# Side-chain swaps in a minibinder against ribonuclease VapC

The target is VapC, a ribonuclease of bacterial toxin–antitoxin systems. Its site combines a hydrophobic patch (Leu13, Phe27, Trp66, Leu70) with basic residues (Arg14, Lys15, Arg69) and, further along, acidic ones (Asp6, Glu44, Asp102).

Target sequence: MTYLLDTSVVAELRKGSRANPHLRAWFAALAPDAIVLSVLTIGEVRRGIERVRRRDPAAAKALDRWLRRLLVDHGDRIVGIDRQVAEEWGRLNVPDPLPVIDGLLAATATVHGLVLATRNVGDVARSGAEVVNPFEA

Starting design, a 63-residue minibinder: MTKEQEKKGEEFVKQSVKDLKGFSKKQIDNALKLYKTYYQGGIDVSDEEFDKLLDRVRKKLNQ

Backbone model:
């Protein structure tokens, strides 16, 4: 089973032992090659870091190091938005569109045969993607 | 990894799962590796503050 981690899951895992206990148990059972990240999550985290930088440059530098480690350790398992994902995204937005990022994550998961792991199952419930909420498992 | 570091890592994994039956040494090593990759360490930005910030980022991008 291979998972696409939503930003909410990545953010929680940053906390280590302070993370949600259900998520920690679920995560501890994964093989490292069972985890895929989206370029969308990288972009969201980067945008968050740049907002931190405006108020606290030292904190932002620490988050930079954290993000760099994620990128290095997952470099070959970070997936982008290619033509197949874009076409799937178009399909799932009819008749009823999803919010853009949620729709693109669901399309990414569908095209690559991944299970989308997210705190917010309801936001993607009608997308047809296979979804799990590891915060409750 | 030293024997001490290995024991500490195994203790951390034990705290993270309810039942380690069926976990091989390889699975414990995998869990430790994943933990080390994702854990930031230190407290430069509060957990709650960063969570709220990323929630706002998603909401903005979804507009």
């Amino acid at each position: 089973m291979t998972y696409l981690l939503d930003t909410s899951v990545v953010a929680e895992l940053r906390k280590g032992s302070r993370a949600n206990p259900h998520l920690r148990a679920w995560f501890a059972a994964l093989a490292p090659d069972a985890i895929v990240l989206s370029v969308l999550t990288i972009g969201e985290v980067r945008r968050g870091i740049e907002r931190v930088r405006r108020r606290d440059p030292a904190a932002a530098k620490a988050l930079d190091r954290w993000l760099r480690r994620l990128l290095v350790d997952h470099g070959d398992r970070i997936v982008g938005i290619d033509r197949q994902v874009a076409e799937e995204w178009g399909r799932l937005n009819v008749p009823d569109p999803l919010p853009v990022i949620d729709g693109l994550l669901a399309a990414t998961a569908t095209v690559h045969g991944l299970v989308l792991a997210t705190r917010n199952v309801g936001d993607v419930a009608r997308s047809g993607a296979e979804v799990v909420n590891p915060f409750e498992a | 990894m030293t024997k001490e570091q290995e024991k500490k890592g195994e203790e951390f994994v034990k705290q993270s799962v309810k039942d380690l039956k069926g976990f091989s040494k390889k699975q414990i090593d995998n869990a430790l590796k994943l933990y080390k990759t994702y854990y930031q360490g230190g407290i430069d930005v509060s957990d709650e503050e960063f969570d709220k910030l990323l929630d706002r980022v998603r909401k903005k991008l979804n507009q």

All structures and outcomes here are computed rather than measured, so real binding may differ. Each trial alters the working design, the best so far, and is compared with it.

## Trial 1: Tyr39→Asp

Tyr39→Asp, in the binder's second helix, is predicted to be damaging. The tyrosine rests against target Lys15 and Gly16, and its backbone hydrogen-bonds to Arg69. With aspartate, the binder has no reliable placement. A negative charge might seem suited to these basic neighbours, but it apparently cannot replace the ring's packing. Tyr39 stays.

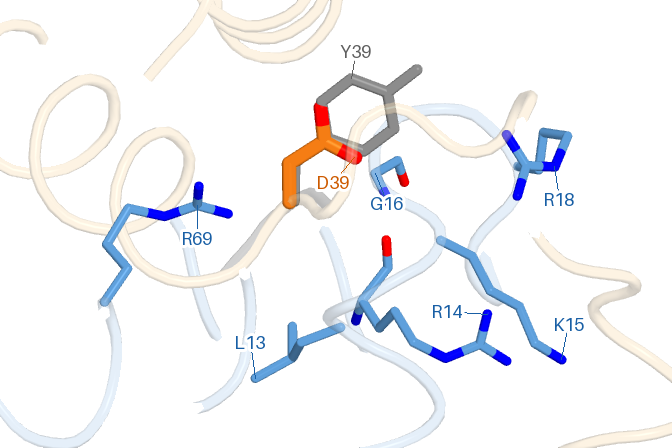
Tyr39→Asp near target Lys15, Gly16 and Arg69, with the old side chain in gray, the new one in orange and target residues in blue. Here and below, any dashes link polar atoms that lie close in one sampled model; the text counts only contacts that most of the models share.

## Trial 2: Gln15→Met and Tyr39→Lys

With Gln15→Met and Tyr39→Lys, the design scores below the working design, and its pose becomes uncertain. Binder Gln15, in the first helix, has no lasting target contact to lose. The lysine removes the ring and brings positive charge near target Lys15 and Arg69, making it the likelier cause, though the swaps are not separated. Neither is kept.

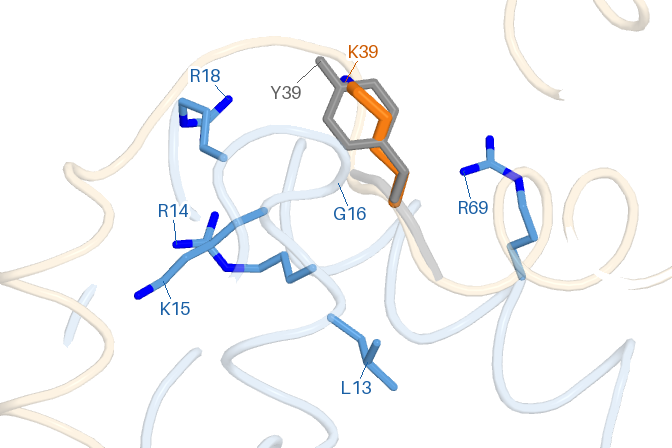
Tyr39→Lys beside target Arg14, Lys15, Gly16 and Arg69.

## Trial 3: Asp47→Val

Asp47→Val, in the third helix, is predicted to be tolerated, with little change. The aspartate forms salt bridges with target Arg14 and Arg18, whereas valine makes no persistent contact. New packing by binder Phe50 and Leu54 may offset the loss, or the bridges may contribute little. The working design keeps Asp47.

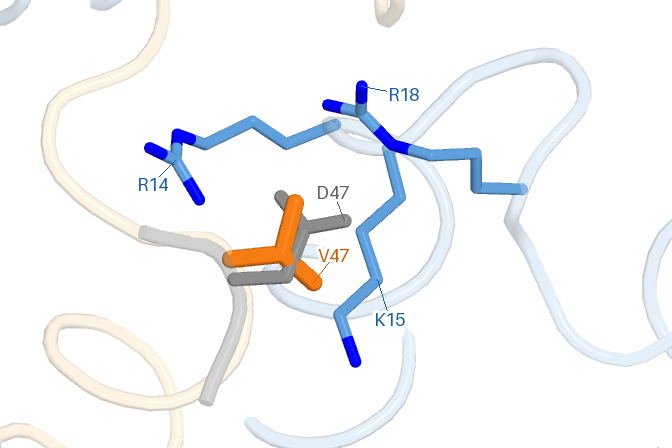
Asp47→Val with target Arg14, Lys15 and Arg18.

## Trial 4: Gly42→Asp and Asp44→Asn

The modelled interface improves with Gly42→Asp and Asp44→Asn. Binder position 42, in the second helix, holds no steady contact before or after. In the following loop, Asp44 packs against target Ala59, while asparagine only grazes Ala59 and Asp56. Nearby, binder Ile43 gains packing on target Leu63, and the backbone of binder Asp47 bonds to target Arg14. The benefit may therefore be indirect, and neither swap can be credited alone. Both are carried forward.

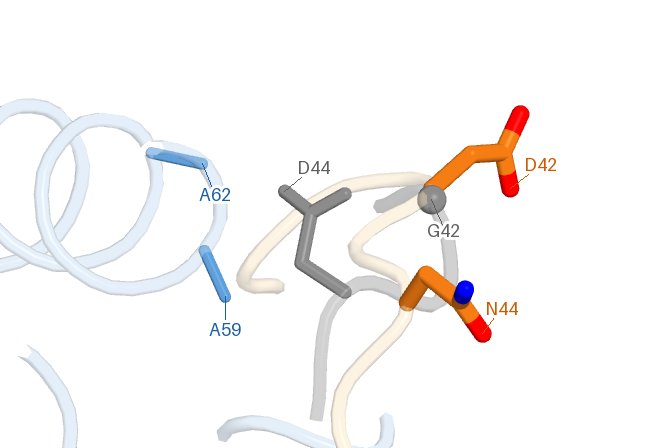
Asp44→Asn and Gly42→Asp, with target Ala59 and Ala62.

## Trial 5: Lys36→Leu and Tyr39→Arg

Lys36→Leu with Tyr39→Arg is far inferior by the score. Both original residues hydrogen-bond to target Arg69 through their backbones, and the variant finds no dependable pose. Such bonds need no particular side chain, so lost tyrosine packing or added charge beside target Lys15 is a plausible cause, although the leucine may contribute. Both swaps are dropped.

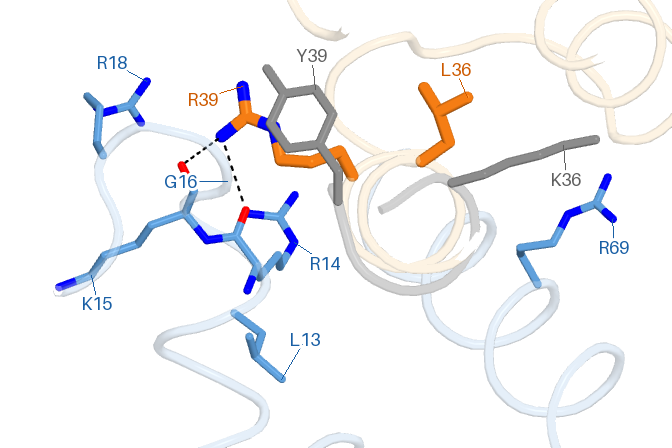
Tyr39→Arg and Lys36→Leu near target Lys15, Gly16 and Arg69.

## Trial 6: Gln40→Glu and Leu61→Ile

The modelled interface deteriorates sharply with Gln40→Glu and Leu61→Ile. Binder Gln40 hydrogen-bonds to target Arg14 and lies against Trp66, while binder Leu61, in the third helix, packs on target Glu44 and Ile101. The variant cannot be placed with confidence. Charge beside the tryptophan could be costly, as could a β-branched residue in a helix, and this trial cannot tell them apart. Neither is retained.

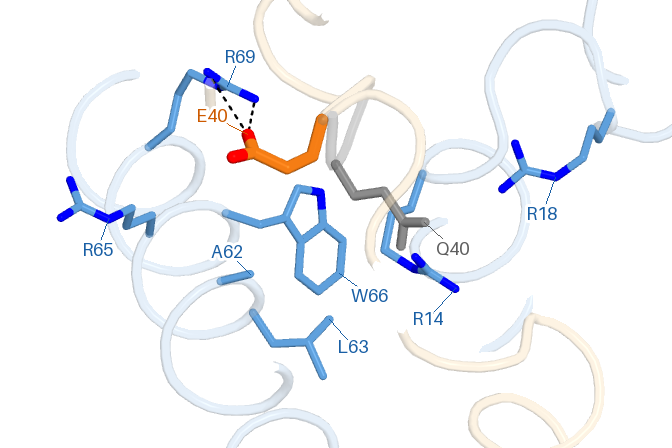
Gln40→Glu among target Arg14, Trp66 and Arg69.

## Trial 7: Tyr38→Asp

Tyr38→Asp is predicted to be severely damaging. This second-helix tyrosine nestles among target Leu5, Val10, Leu13, Phe27 and Leu70 and hydrogen-bonds to His74. With aspartate, no convincing pose remains. A short, charged side chain would leave this hydrophobic pocket unfilled and be costly to bury, which probably explains the loss. Tyr38 stays.

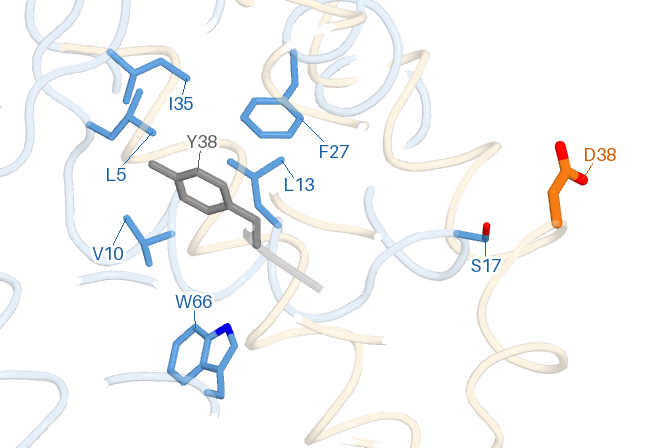
Tyr38→Asp, with the variant overlaid on the earlier pose, near target Leu5, Val10, Leu13 and Phe27.

## Trial 8: Tyr39→Leu

Tyr39→Leu scores far below the working design and is not kept. The tyrosine's contacts with target Lys15 and Gly16 again give way to an unsettled pose. Leucine is uncharged, so charge cannot account for every loss here. All four replacements lack a flat aromatic ring, which may be what suits the exposed backbone at target Gly16.

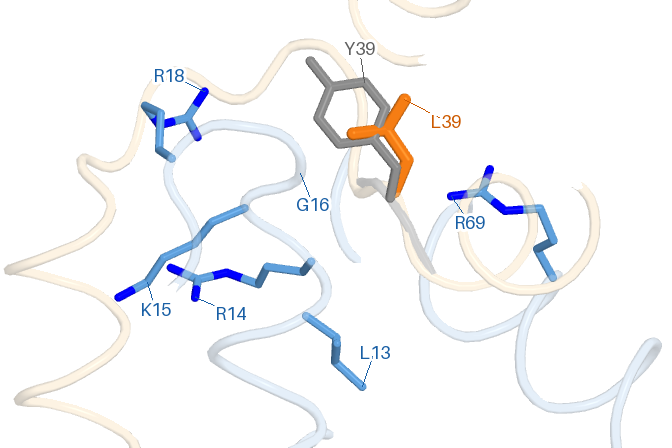
Tyr39→Leu beside target Leu13, Lys15 and Gly16.

## Trial 9: Arg58→His and Leu61→Met

Together, Arg58→His and Leu61→Met are inferior by the score. From the third helix, binder Arg58 forms salt bridges with target Asp6, Glu44 and Asp102, while histidine offers hydrogen bonds to only the latter two. Methionine keeps the leucine's packing on target Glu44 and Ile101 and adds Arg47. Losing a full positive charge at this acidic cluster is the likelier cost, though it is not tested alone. The pair is discarded.

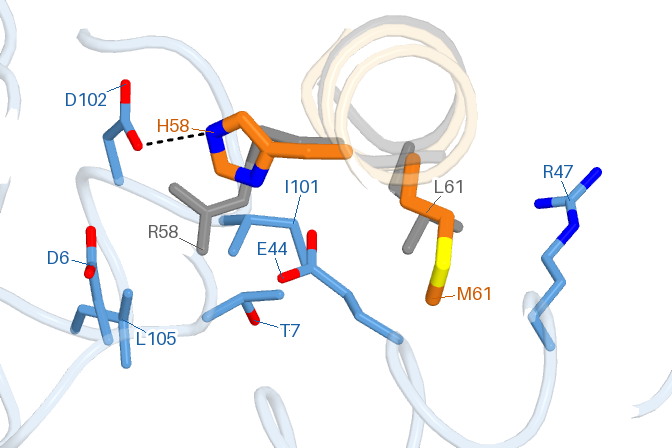
Arg58→His and Leu61→Met with target Asp6, Glu44, Ile101 and Asp102.

## Trial 10: Val57→Ala

Val57→Ala is predicted to be tolerated, scoring about level with the working design. The third-helix valine packs on target Glu44 and Arg47, and the smaller alanine reaches only Glu44. Binder Leu61 loses its contact with that glutamate, while binder Phe50 and Leu54 gain packing, perhaps in compensation. Val57 remains.

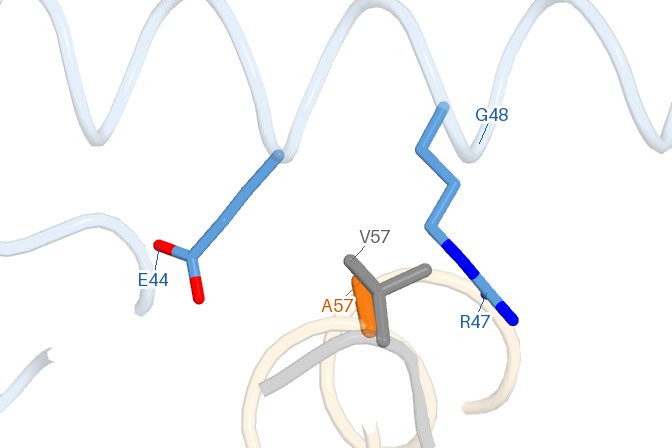
Val57→Ala beside target Glu44, Arg47 and Gly48.

## Trial 11: Val57→Ile

Val57→Ile is predicted to be advantageous and joins the working design. Isoleucine touches the same target residues as valine, Glu44 and Arg47, so the contacts do not explain the gain. Its extra carbon may fit their aliphatic portions more closely, though the level result with alanine argues against a simple size trend.

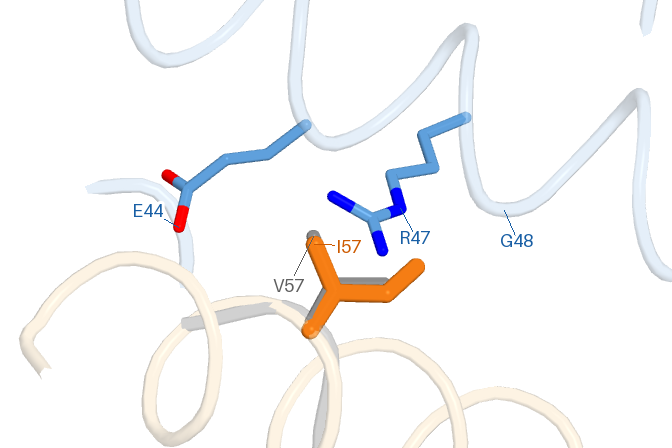
Val57→Ile beside target Glu44, Arg47 and Gly48.

## Trial 12: Gly41→Phe

With Gly41→Phe, the modelled interface improves greatly. The second-helix glycine has no stable contact, whereas phenylalanine packs against target Arg65, Trp66 and Arg69. An aromatic ring suits both tryptophan and the long arginine side chains, and probably supplies a new anchor.

The pose also shifts. Binder Gln15 and Asp19 now reach target Arg24, the aspartate through a salt bridge, while binder Tyr38 leaves target Leu5 and Val10. Phe41 is carried forward.

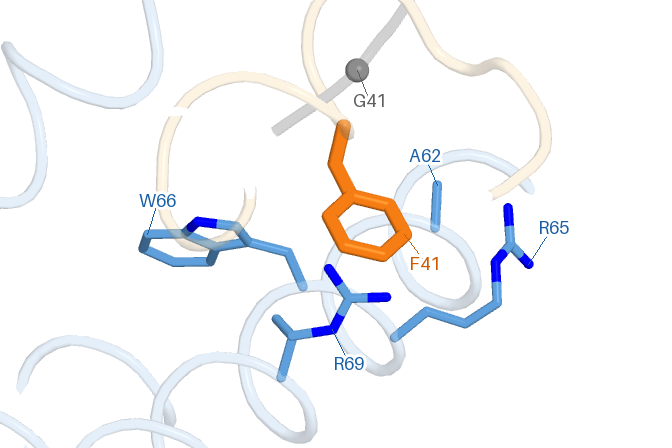
Gly41→Phe with target Ala62, Arg65, Trp66 and Arg69.

## Trial 13: Glu11→Ser

Glu11→Ser, in the first helix, scores far below the working design. The glutamate only brushes target Ser17, and the binder's serine makes no lasting contact, yet the pose moves. Direct contacts do not explain so large a loss. Glutamate may help stabilize the binder's helix or complement the site's positive charge from a distance. Glu11 stays.

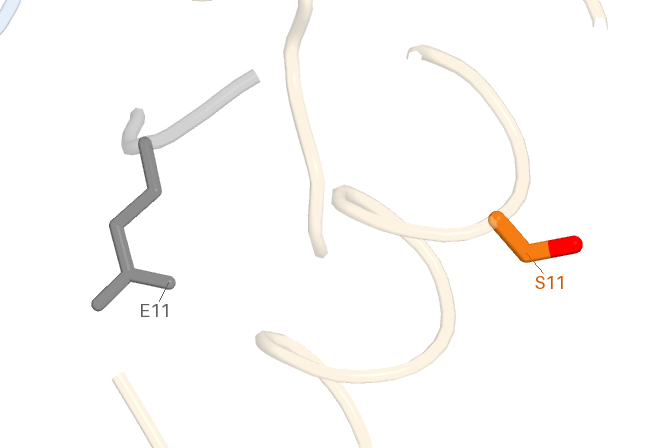
Glu11→Ser, with the old binder overlaid on the new pose and no target residue close enough to draw.

## Trial 14: Phe41→Ser

Phe41→Ser is predicted to be strongly damaging. Serine keeps none of the ring's packing on target Arg65, Trp66 and Arg69. The pose shifts, and binder Tyr39 loses contact with target Leu13. Both glycine and serine do much worse than phenylalanine here, suggesting that a large hydrophobic surface matters. Phe41 is retained.

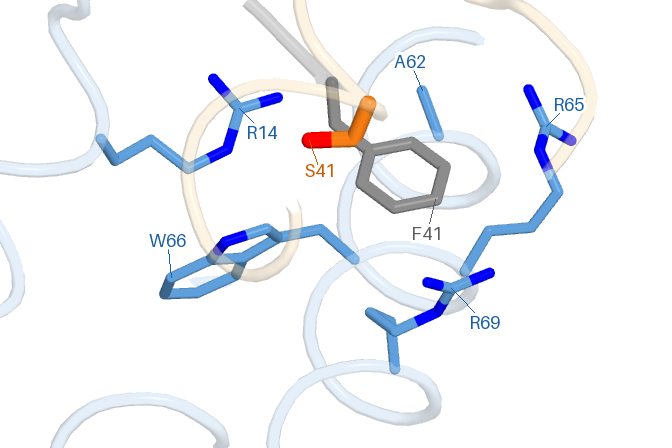
Phe41→Ser near target Arg14, Arg65, Trp66 and Arg69.

## Trial 15: Leu34→Ala and Tyr38→Leu

The modelled interface deteriorates markedly with Leu34→Ala and Tyr38→Leu. Binder Leu34 covers target Phe27, Leu30, Pro32 and Ile35, and one helical turn away, Tyr38 fills its pocket and bonds to target His74. The variant has no well-defined pose. Both replacements are hydrophobic but smaller, so lost bulk and the missing hydroxyl are plausible causes, in unknown proportions. Neither is kept.

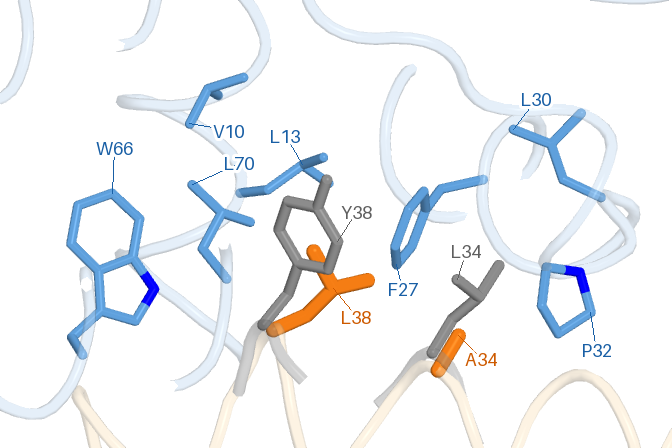
Tyr38→Leu and Leu34→Ala, with the variant overlaid on the earlier pose, near target Leu13, Phe27, Pro32 and Leu70.

## Trial 16: Gln15→Leu and Asp42→Ser

Gln15→Leu with Asp42→Ser is superior by the score. Binder position 15 trades packing on target Arg24 for packing on Ser17. Binder Asp42 has by now formed a salt bridge with target Arg18, which serine exchanges for glancing contact with Arg14 through Ser17.

Elsewhere, binder Lys8 no longer sits near the like charge of target Arg18, but binder Lys36 now faces a similar repulsion from target Arg69. These mixed changes do not clearly explain the gain or assign it to either swap. Both are kept.

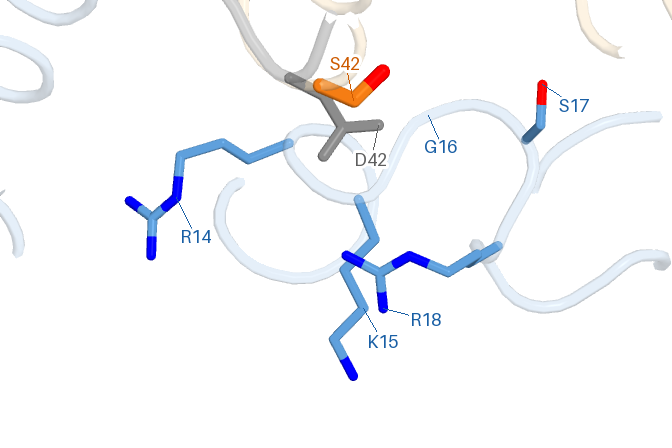
Asp42→Ser beside target Arg14, Lys15, Gly16, Ser17 and Arg18.

## The final design

The best design overall is that of trial 16: MTKEQEKKGEEFVKLSVKDLKGFSKKQIDNALKLYKTYYQFSINVSDEEFDKLLDRIRKKLNQ

It differs from the start by Gln15→Leu, Gly41→Phe, Gly42→Ser, Asp44→Asn and Val57→Ile, and it scores far above it, with a confidently predicted interface.

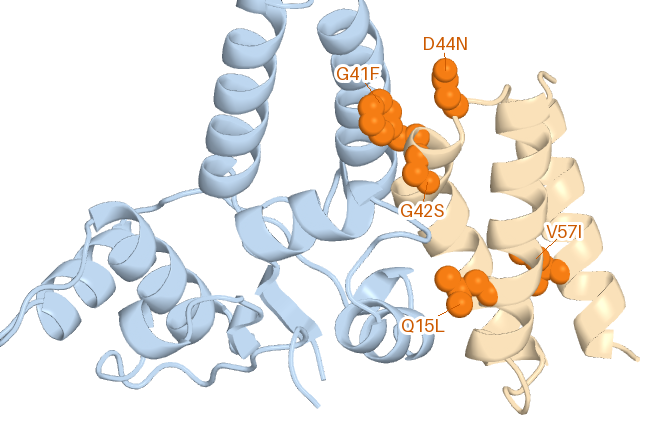
The final complex, with the target in pale blue, the binder in pale orange and side chains that differ from the start as orange spheres.

## What this target wants from a binder

The predictions favor large hydrophobic side chains along the binder's second helix. Tyr38 fills the pocket of target Leu13, Phe27 and Leu70 and bonds to His74. Binder Tyr39 ends up against target Leu13, Gly16 and Phe27, and binder Phe41 against target Arg14, Ala62, Leu63 and Trp66. Binder Leu34 extends this packing toward target Pro32, although it is never tested alone.

Polar contacts surround this core: binder Thr37 with target Asp73, binder Asp19 with target Arg24, and binder Asp47 with target Arg69. Their individual value in the final pose is untested. Positions 57, 58 and 61 no longer contact the target steadily, so their lessons apply to the earlier pose.

The predictions disfavor aspartate at binder position 38, charged residues or leucine at 39, and small residues at 41. They also favor keeping Glu11, even though it makes almost no direct contact.